Nanobody design against the carrier domain of ausA

The target is the carrier domain of the non-reducing polyketide synthase ausA from Penicillium brasilianum: SSNGDDLRTVQAMLSELLGIPTSEIPASASLADVGVDSLMNTEVLSEIKNRFQVVITKSELTAIEDVGALVQRIFPGR

The starting nanobody, numbered sequentially like the target: QVQLQESGGGLVQAGGSLRLSCAASGRITRFYQMGWYRQAPGKERELVATIKIGGSTNYADSVRGRFTIARDNAKNTVYLQMNSLNPEDTAVYYCNALRYEYRLGTFDDYWGQGTQVTVSS

Folding the sequences together gives this model.
Amino acid sequence: SSNGDDLRTVQAMLSELLGIPTSEIPASASLADVGVDSLMNTEVLSEIKNRFQVVITKSELTAIEDVGALVQRIFPGR
Amino acid sequence: QVQLQESGGGLVQAGGSLRLSCAASGRITRFYQMGWYRQAPGKERELVATIKIGGSTNYADSVRGRFTIARDNAKNTVYLQMNSLNPEDTAVYYCNALRYEYRLGTFDDYWGQGTQVTVSS
């Protein structure tokens, strides 16, 4: 899939989990600002594993600065 | 099913303060926006204050500077601190929450039962 498709896919997942429109989840948004905090970490990580078969640890997730970095971790490019 | 429970209402003298709480229950712990509305007898329900998931707040002109909305994500609770109350603030105060439904492209509204605030002169 293209980089734009990858972003849209992650945005859709976050929108479904957090109950916010995708317009509020730009690539530049920090994960904390969109509502991915310590209370949501387990659910977010479980959904990433279920949808994309990617295992991200809690420490990795807390080190990811923004949505775009999360997209790159889930769908590494080249 | 999401349920919202308000508390903290009551009778207070003009110039006084009250703090309202709204706790969410059920399956939903995250909302795009939560807020407070009020309805005085014979009047339409009106916006008082809102807070979005990212922390952005909005206030009605009549309460700006006197009321503060705050969110405690750990407790899944939203507060309304009401200072410098006057008799015109007398109303039933309702908690509201909005959740975006991605698959429908719409917002679902959730409302509490209301809590009475009465400000005596």
């Amino acid at each position: 899939s293209s980089n734009g498709d990858d972003l849209r896919t992650v945005q859709a997942m976050l929108s479904e989990l957090l109950g916010i429109p995708t317009s509020e989840i730009p690539a530049s948004a920090s994960l904390a600002d969109v509502g991915v905090d310590s209370l949501m970490n387990t659910e977010v990580l479980s959904e990433i594993k279920n949808r994309f078969q990617v295992v991200i640890t809690k420490s990795e997730l807390t080190a990811i600065e923004d949505v775009g970095a999360l997209v790159q971790r889930i769908f590494p490019g080249r | 099913q999401v349920q919202l429970q308000e508390s903290g209402g009551g009778l207070v003298q003009a110039g006084g303060s009250l703090r309202l709480s709204c706790a969410a229950s059920g399956r939903i712990t995250r909302f795009y926006q939560m807020g407070w509305y009020r309805q005085a007898p014979g009047k339409e329900r009106e916006l008082v204050a809102t807070i979005k998931i990212g922390g952005s707040t909005n206030y009605a002109d009549s309460v700006r500077g006197r009321f503060t909305i705050a969110r405690d994500n750990a407790k899944n609770t939203v507060y309304l601190q009401m200072n410098s109350l006057n008799p015109e603030d007398t109303a039933v105060y309702y908690c509201n929450a909005l959740r975006y439904e991605y698959r429908l492209g719409t917002f679902d509204d959730y409302w509490g039962q209301g809590t009475q605030v009465t400000v005596s002169s």

However plausible they seem, all structures and binding effects here are computed, not measured.

1. The binder's Arg103, in CDR3, only grazes the target's Glu16. Is Arg103Thr predicted to improve on the starting design, our reference? No, the two are roughly equal. Threonine makes no lasting contact, which suggests that so light a touch contributes little at this stage. The reference stays.

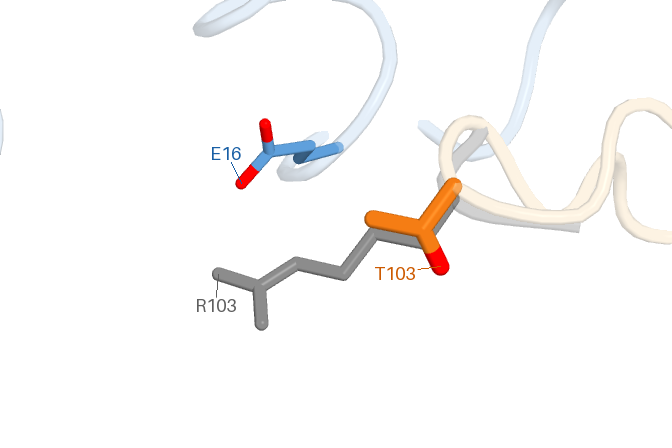
Arg103Thr beside the target's Glu16, with the old side chain gray, the new one orange and target residues blue. Only one of the repeated predictions is pictured each time, with dashes for its possible hydrogen bonds; the text follows the consensus of the predictions, so the two can differ.

2. Tyr102 in CDR3 lies against the target's Ala12, Ser15, Glu16 and Thr22. What does Tyr102Ala do to predicted affinity? It lowers it, and the tyrosine stays. Alanine still meets Ser15 and Glu16 but misses Ala12 and Thr22, so a large ring is probably needed to span this helical patch.

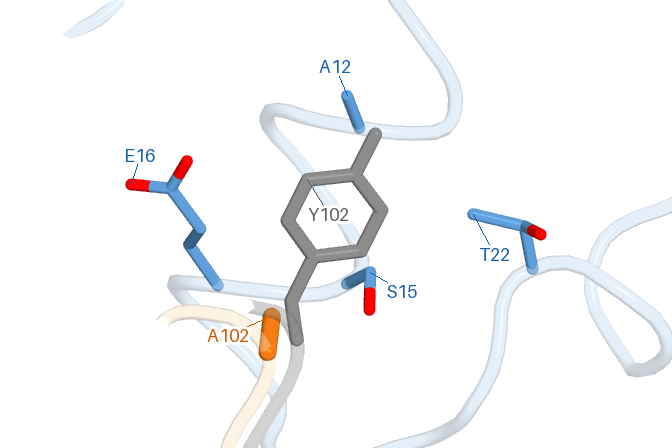
Tyr102Ala with the target's Ala12, Ser15, Glu16 and Thr22.

3. Tyr100 in CDR3 rests on the target's Gly19, Ile20 and Pro21 and shares a backbone hydrogen bond with Gly19, while Arg103 brushes Glu16. How does Tyr100Val/Arg103His rate in the prediction: helpful, harmful or neutral? It hurts badly and is discarded. No reliable pose emerges. Since position 103 has already tolerated threonine, losing the tyrosine is the likelier cause, though histidine may contribute.

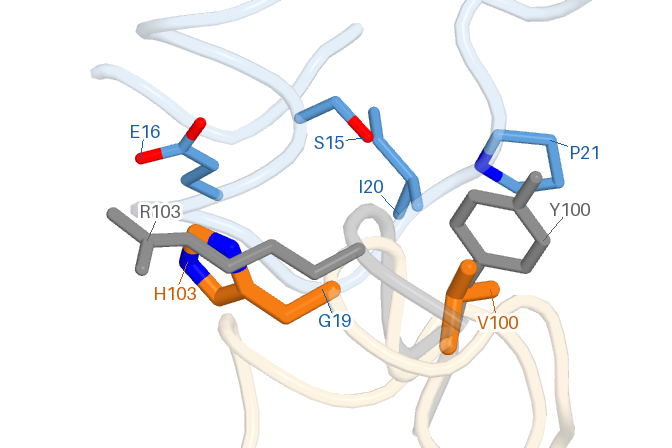
Tyr100Val/Arg103His laid onto the reference's pose, near the target's Glu16, Gly19, Ile20 and Pro21.

4. In CDR3, Arg99 hydrogen-bonds to the backbone of the target's Glu16 and touches Gly19, and Phe107 leans on Pro21. Is predicted binding diminished in Arg99His/Phe107Leu? Yes, diminished, so the reference stands. Neither new residue keeps a steady contact. The binder's Tyr100 also loses its backbone bond, and Tyr102 leaves Ala12 and Thr22. A new salt bridge from the binder's Lys52 to the target's Glu24 apparently cannot offset the loosened CDR3.

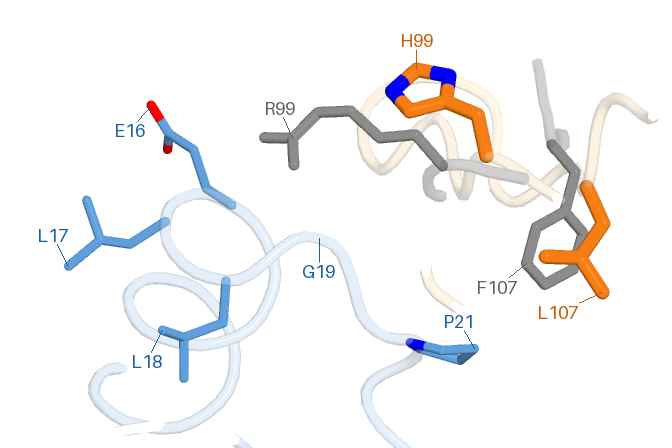
Arg99His/Phe107Leu with the target's Glu16, Gly19 and Pro21.

5. Leu104 in CDR3 has no lasting contact with the target. Is Leu104Arg predicted to be an improvement? Yes, and it becomes the reference. The arginine has no lasting contact either, so the contacts leave this gain unexplained.

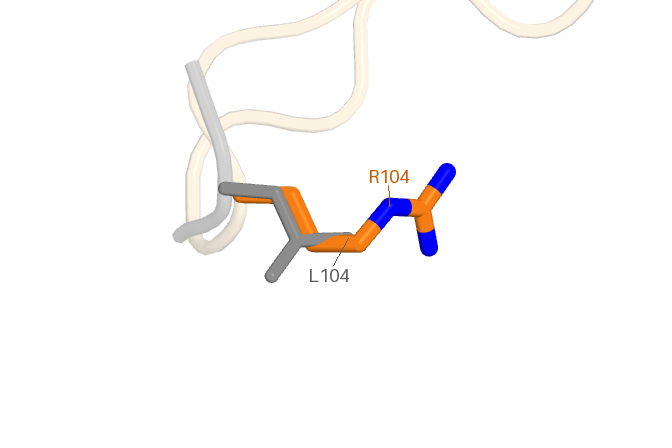
Leu104Arg, with no target residue close enough to draw.

6. Arg30 in CDR1 forms a salt bridge with the target's Asp37 and lies along Leu18 and Met40, while Tyr102 covers Ala12, Ser15, Glu16 and Thr22. What does Arg30Ala/Tyr102Val do to modelled affinity? It lowers it sharply, and neither edit is kept. The binder has no dependable pose. Shortening two well-connected side chains probably removes too much support, but their shares cannot be separated.

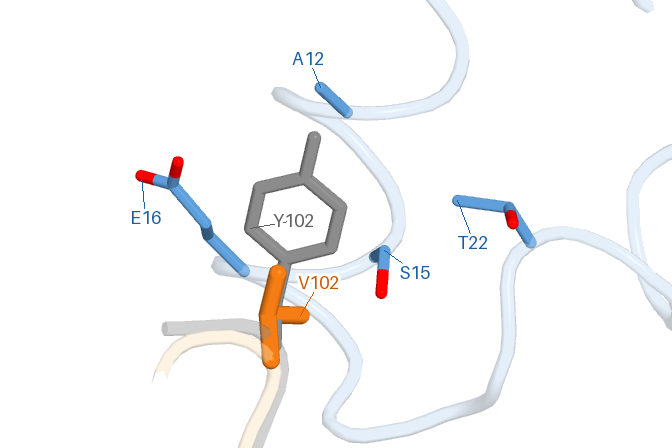
Tyr102Val with the target's Ala12, Ser15, Glu16 and Thr22.

7. In the reference's CDR2, Ile53 touches the target's Gly35, and Gly54 only just reaches the target's Asp33. Is Ile53Phe/Gly54Ala expected to help, hurt or be neutral? It helps, and both edits enter the reference. Phenylalanine settles against Ile20, Glu24 and Val34, while alanine still only skims Asp33. A broad nonpolar ring plausibly suits the isoleucine and valine there, although this paired change cannot assign the credit.

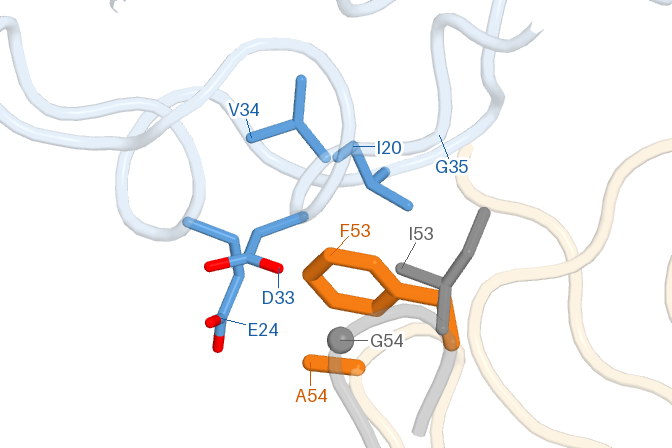
Ile53Phe/Gly54Ala with the target's Ile20, Glu24, Asp33, Val34 and Gly35.

8. With Phe53 on the target's Ile20, Glu24 and Val34, and Ala54 skimming Asp33, is predicted binding diminished in Phe53Ile/Ala54Ser? Yes, greatly, and the reference is unchanged. Isoleucine meets only Val34 and Gly35, though serine gains packing and a backbone hydrogen bond with Asp33. The binder's Arg30 leaves Leu18, Asp37 and Met40 and joins its Arg27 in salt bridges to the target's Glu43. The binder seems to have shifted, and the new polar contacts do not make up the loss.

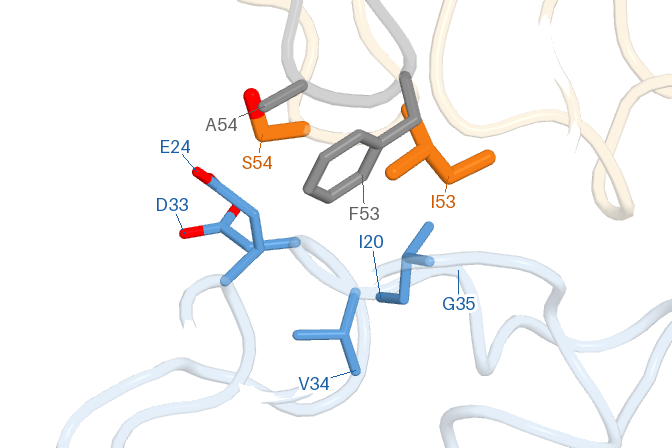
Phe53Ile/Ala54Ser with the target's Ile20, Glu24, Asp33, Val34 and Gly35.

9. Arg99 bonds to the backbone of the target's Glu16 and rests on Gly19. Is Arg99Ile predicted to improve on the reference? No, it is a long step backward and is dropped. Isoleucine holds no steady contact, and although the binder's Tyr100 gains packing on Gly19, Phe53 loses all three partners. Arginine's long, hydrogen-donating side chain probably helps position the whole binder, a job that isoleucine cannot do and that histidine may be too short for.

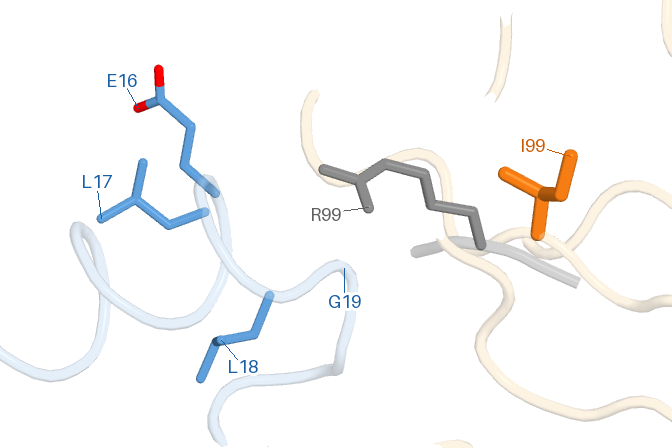
Arg99Ile with the target's Glu16, Leu17, Leu18 and Gly19.

10. Arg30 engages the target's Leu18, Asp37 and Met40, while Tyr100 covers Ile20 and Pro21 and bonds to Gly19. What does Arg30Leu/Tyr100Ala do to computed affinity? It lowers it steeply, so both original residues stay. Leucine cannot form the salt bridge and touches only Ile20. Alanine still touches Gly19, Ile20 and Pro21 and keeps the hydrogen bond, which uses only backbone atoms. The binder's Arg99 switches its bond from Glu16 to Leu18. These changes point toward position 30, but the missing ring may also matter.

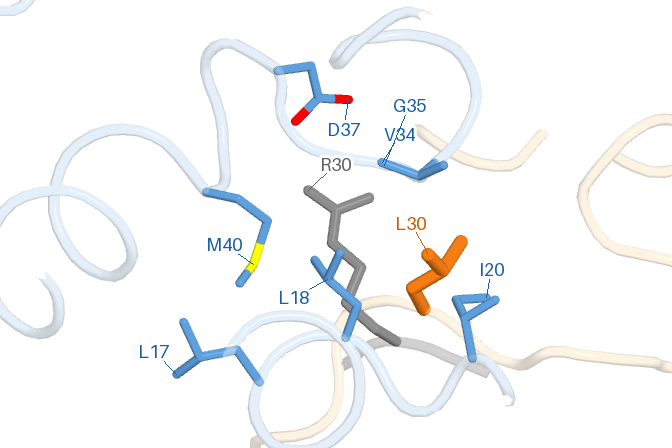
Arg30Leu with the target's Leu18, Ile20, Asp37 and Met40.

11. Phe53 sits on the target's Ile20, Glu24 and Val34, and Phe107 on Pro21. Would the prediction rate Phe53Leu/Phe107Tyr as helpful, harmful or neutral? Very harmful, and the reference holds. Leucine reaches only Val34 and Gly35, and tyrosine scarcely meets Pro21. The binder's Arg30 again trades Leu18 and Asp37 for Glu43. The resemblance to variant 8 suggests that an aliphatic side chain cannot replace the ring at 53, though the tyrosine may share the blame.

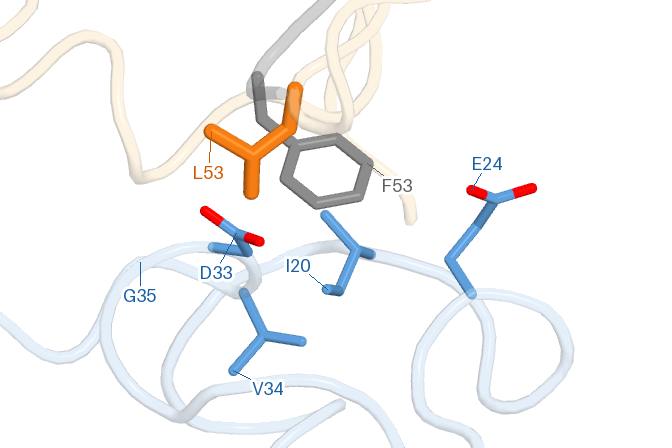
Phe53Leu with the target's Ile20, Glu24, Val34 and Gly35.

12. Phe31 in CDR1 grazes the target's Leu18, and Arg99 holds Glu16 and Gly19. Is modelled binding diminished in Phe31Leu/Arg99Pro? Yes, severely, and the variant is set aside. No convincing pose is found. Proline cannot donate a hydrogen bond and constrains the loop's backbone, so it is the likelier cause, especially given variant 9. The effect of Phe31Leu alone is unknown.

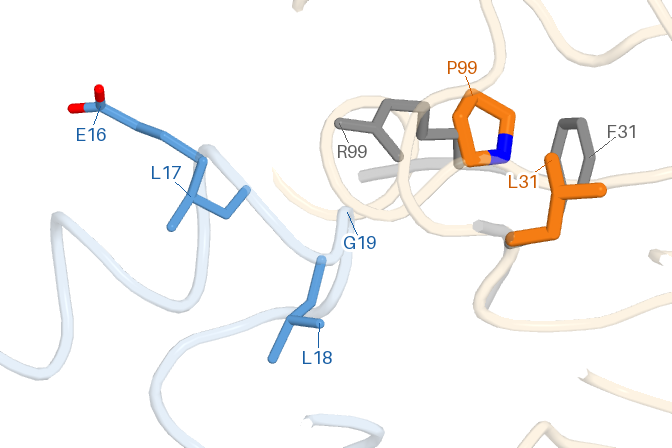
Phe31Leu/Arg99Pro laid onto the reference's pose, near the target's Glu16, Leu17, Leu18 and Gly19.

13. Neither the binder's Gln33 in CDR1 nor its Asp109 in CDR3 steadily touches the target. Is Gln33Glu/Asp109Glu predicted to be an improvement? Yes, and it is the new reference. Both glutamates also lack steady contacts, so the interface offers no direct explanation, and neither edit can be credited alone.

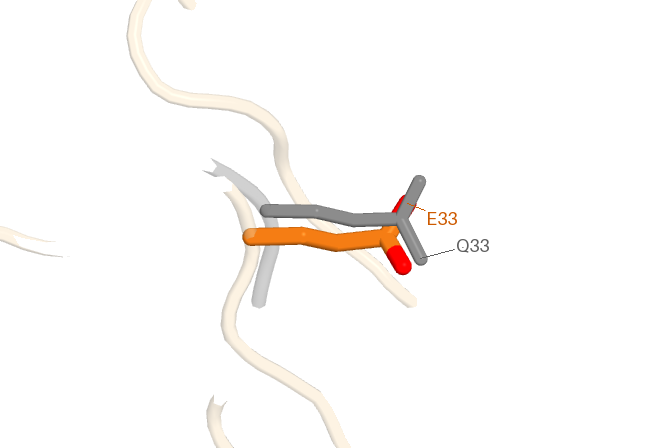
Gln33Glu, with no target residue near enough to draw.

14. In this reference, Arg30 hydrogen-bonds to the backbone of the target's Gly35 as well as engaging Leu18, Asp37 and Met40, and Phe107 rests on Pro21. What does Arg30Met/Phe107Leu do to predicted affinity? It lowers it greatly, and the edits are left behind. The model yields no trustworthy pose. Methionine offers length but neither arginine's charge nor its hydrogen-bond donors, a plausible cause, although the ring at 107 is lost at the same time.

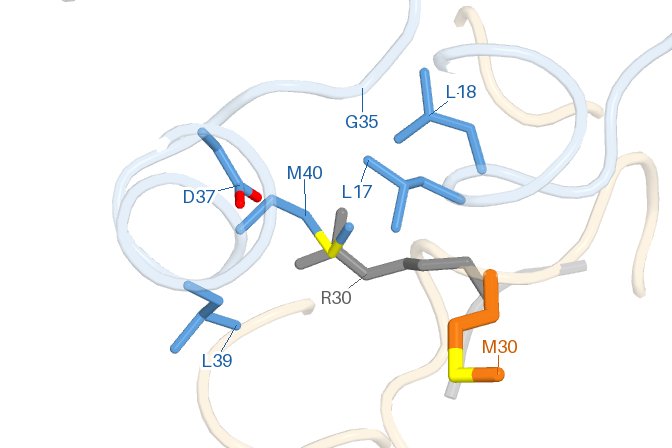
Arg30Met with the target's Leu18, Gly35, Asp37 and Met40.

15. Tyr102 still spans the target's Ala12, Ser15, Glu16 and Thr22. Is Tyr102Leu expected to help, hurt or be neutral? It hurts, so tyrosine remains. Leucine keeps only Ala12 and Glu16. The binder's Arg103 also loses the salt bridge to Glu16 that it makes in this reference, along with a presumably unfavorable approach to the target's Arg51. Like alanine, leucine seems unable to cover the whole patch.

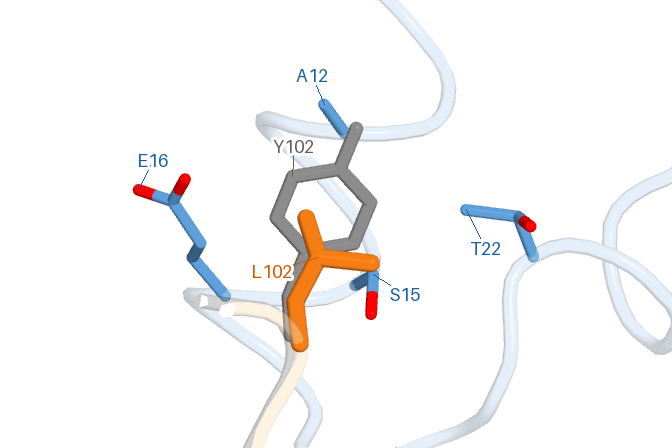
Tyr102Leu with the target's Ala12, Ser15, Glu16 and Thr22.

16. Phe53 lies against the target's Ile20, Glu24 and Val34. Is predicted binding diminished by Phe53Ile alone? Yes, greatly, and phenylalanine stays. Isoleucine touches only Gly35. The binder's Arg30 gives up Leu18, Gly35 and Asp37, pairing instead with Glu43 as Arg27 does, while the binder's Tyr32 gains a hydrogen bond to Glu24. This single edit isolates the ring's value: it appears to hold the binder where Arg30 can reach Asp37.

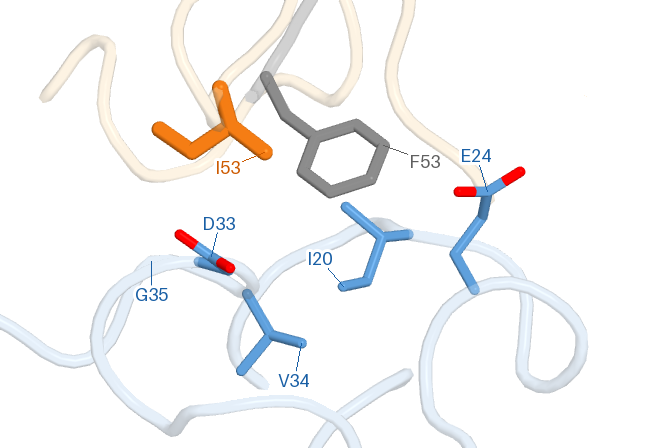
Phe53Ile with the target's Ile20, Glu24, Val34 and Gly35.

The best design is therefore variant 13, which carries Gln33Glu/Ile53Phe/Gly54Ala/Leu104Arg/Asp109Glu. It has a confidently modelled interface and is predicted to bind far better than the start.

Its sequence is: QVQLQESGGGLVQAGGSLRLSCAASGRITRFYEMGWYRQAPGKERELVATIKFAGSTNYADSVRGRFTIARDNAKNTVYLQMNSLNPEDTAVYYCNALRYEYRRGTFDEYWGQGTQVTVSS

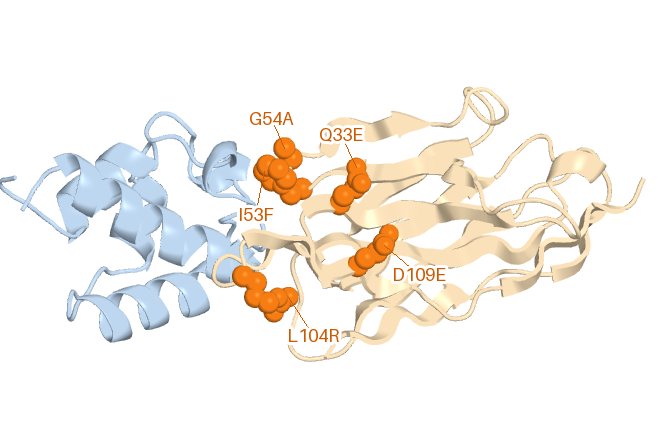
The final complex, with the target pale blue, the binder pale orange and side chains that differ from the start as orange spheres.

What, then, does this target want? The predictions favor aromatic rings around its Gly19–Ile20–Pro21 loop and the neighboring helices. The firmest cases are the binder's Phe53, against Ile20, Glu24 and Val34, and Tyr102, across Ala12, Ser15, Glu16 and Thr22. Tyr100 adds packing and a backbone bond to Gly19, and Phe107 covers Pro21, though neither is tested alone. Tyr32, never edited, lies on Ile20, Pro21 and Glu24.

The predictions also favor two long, hydrogen-donating arginines: Arg99 for the backbone of the target's Glu16, and Arg30 for Asp37, Gly35 and the nonpolar Leu18 and Met40. The case for Arg30 rests on paired edits. Arg104 and the pair Glu33 and Glu109 are worth keeping in the binder, although contacts do not explain their benefit. What the predictions disfavor is replacing the interface rings with aliphatic side chains, replacing either of those two arginines with a shorter or uncharged residue, and accepting new salt bridges to the target's Glu43 at the cost of the one to Asp37.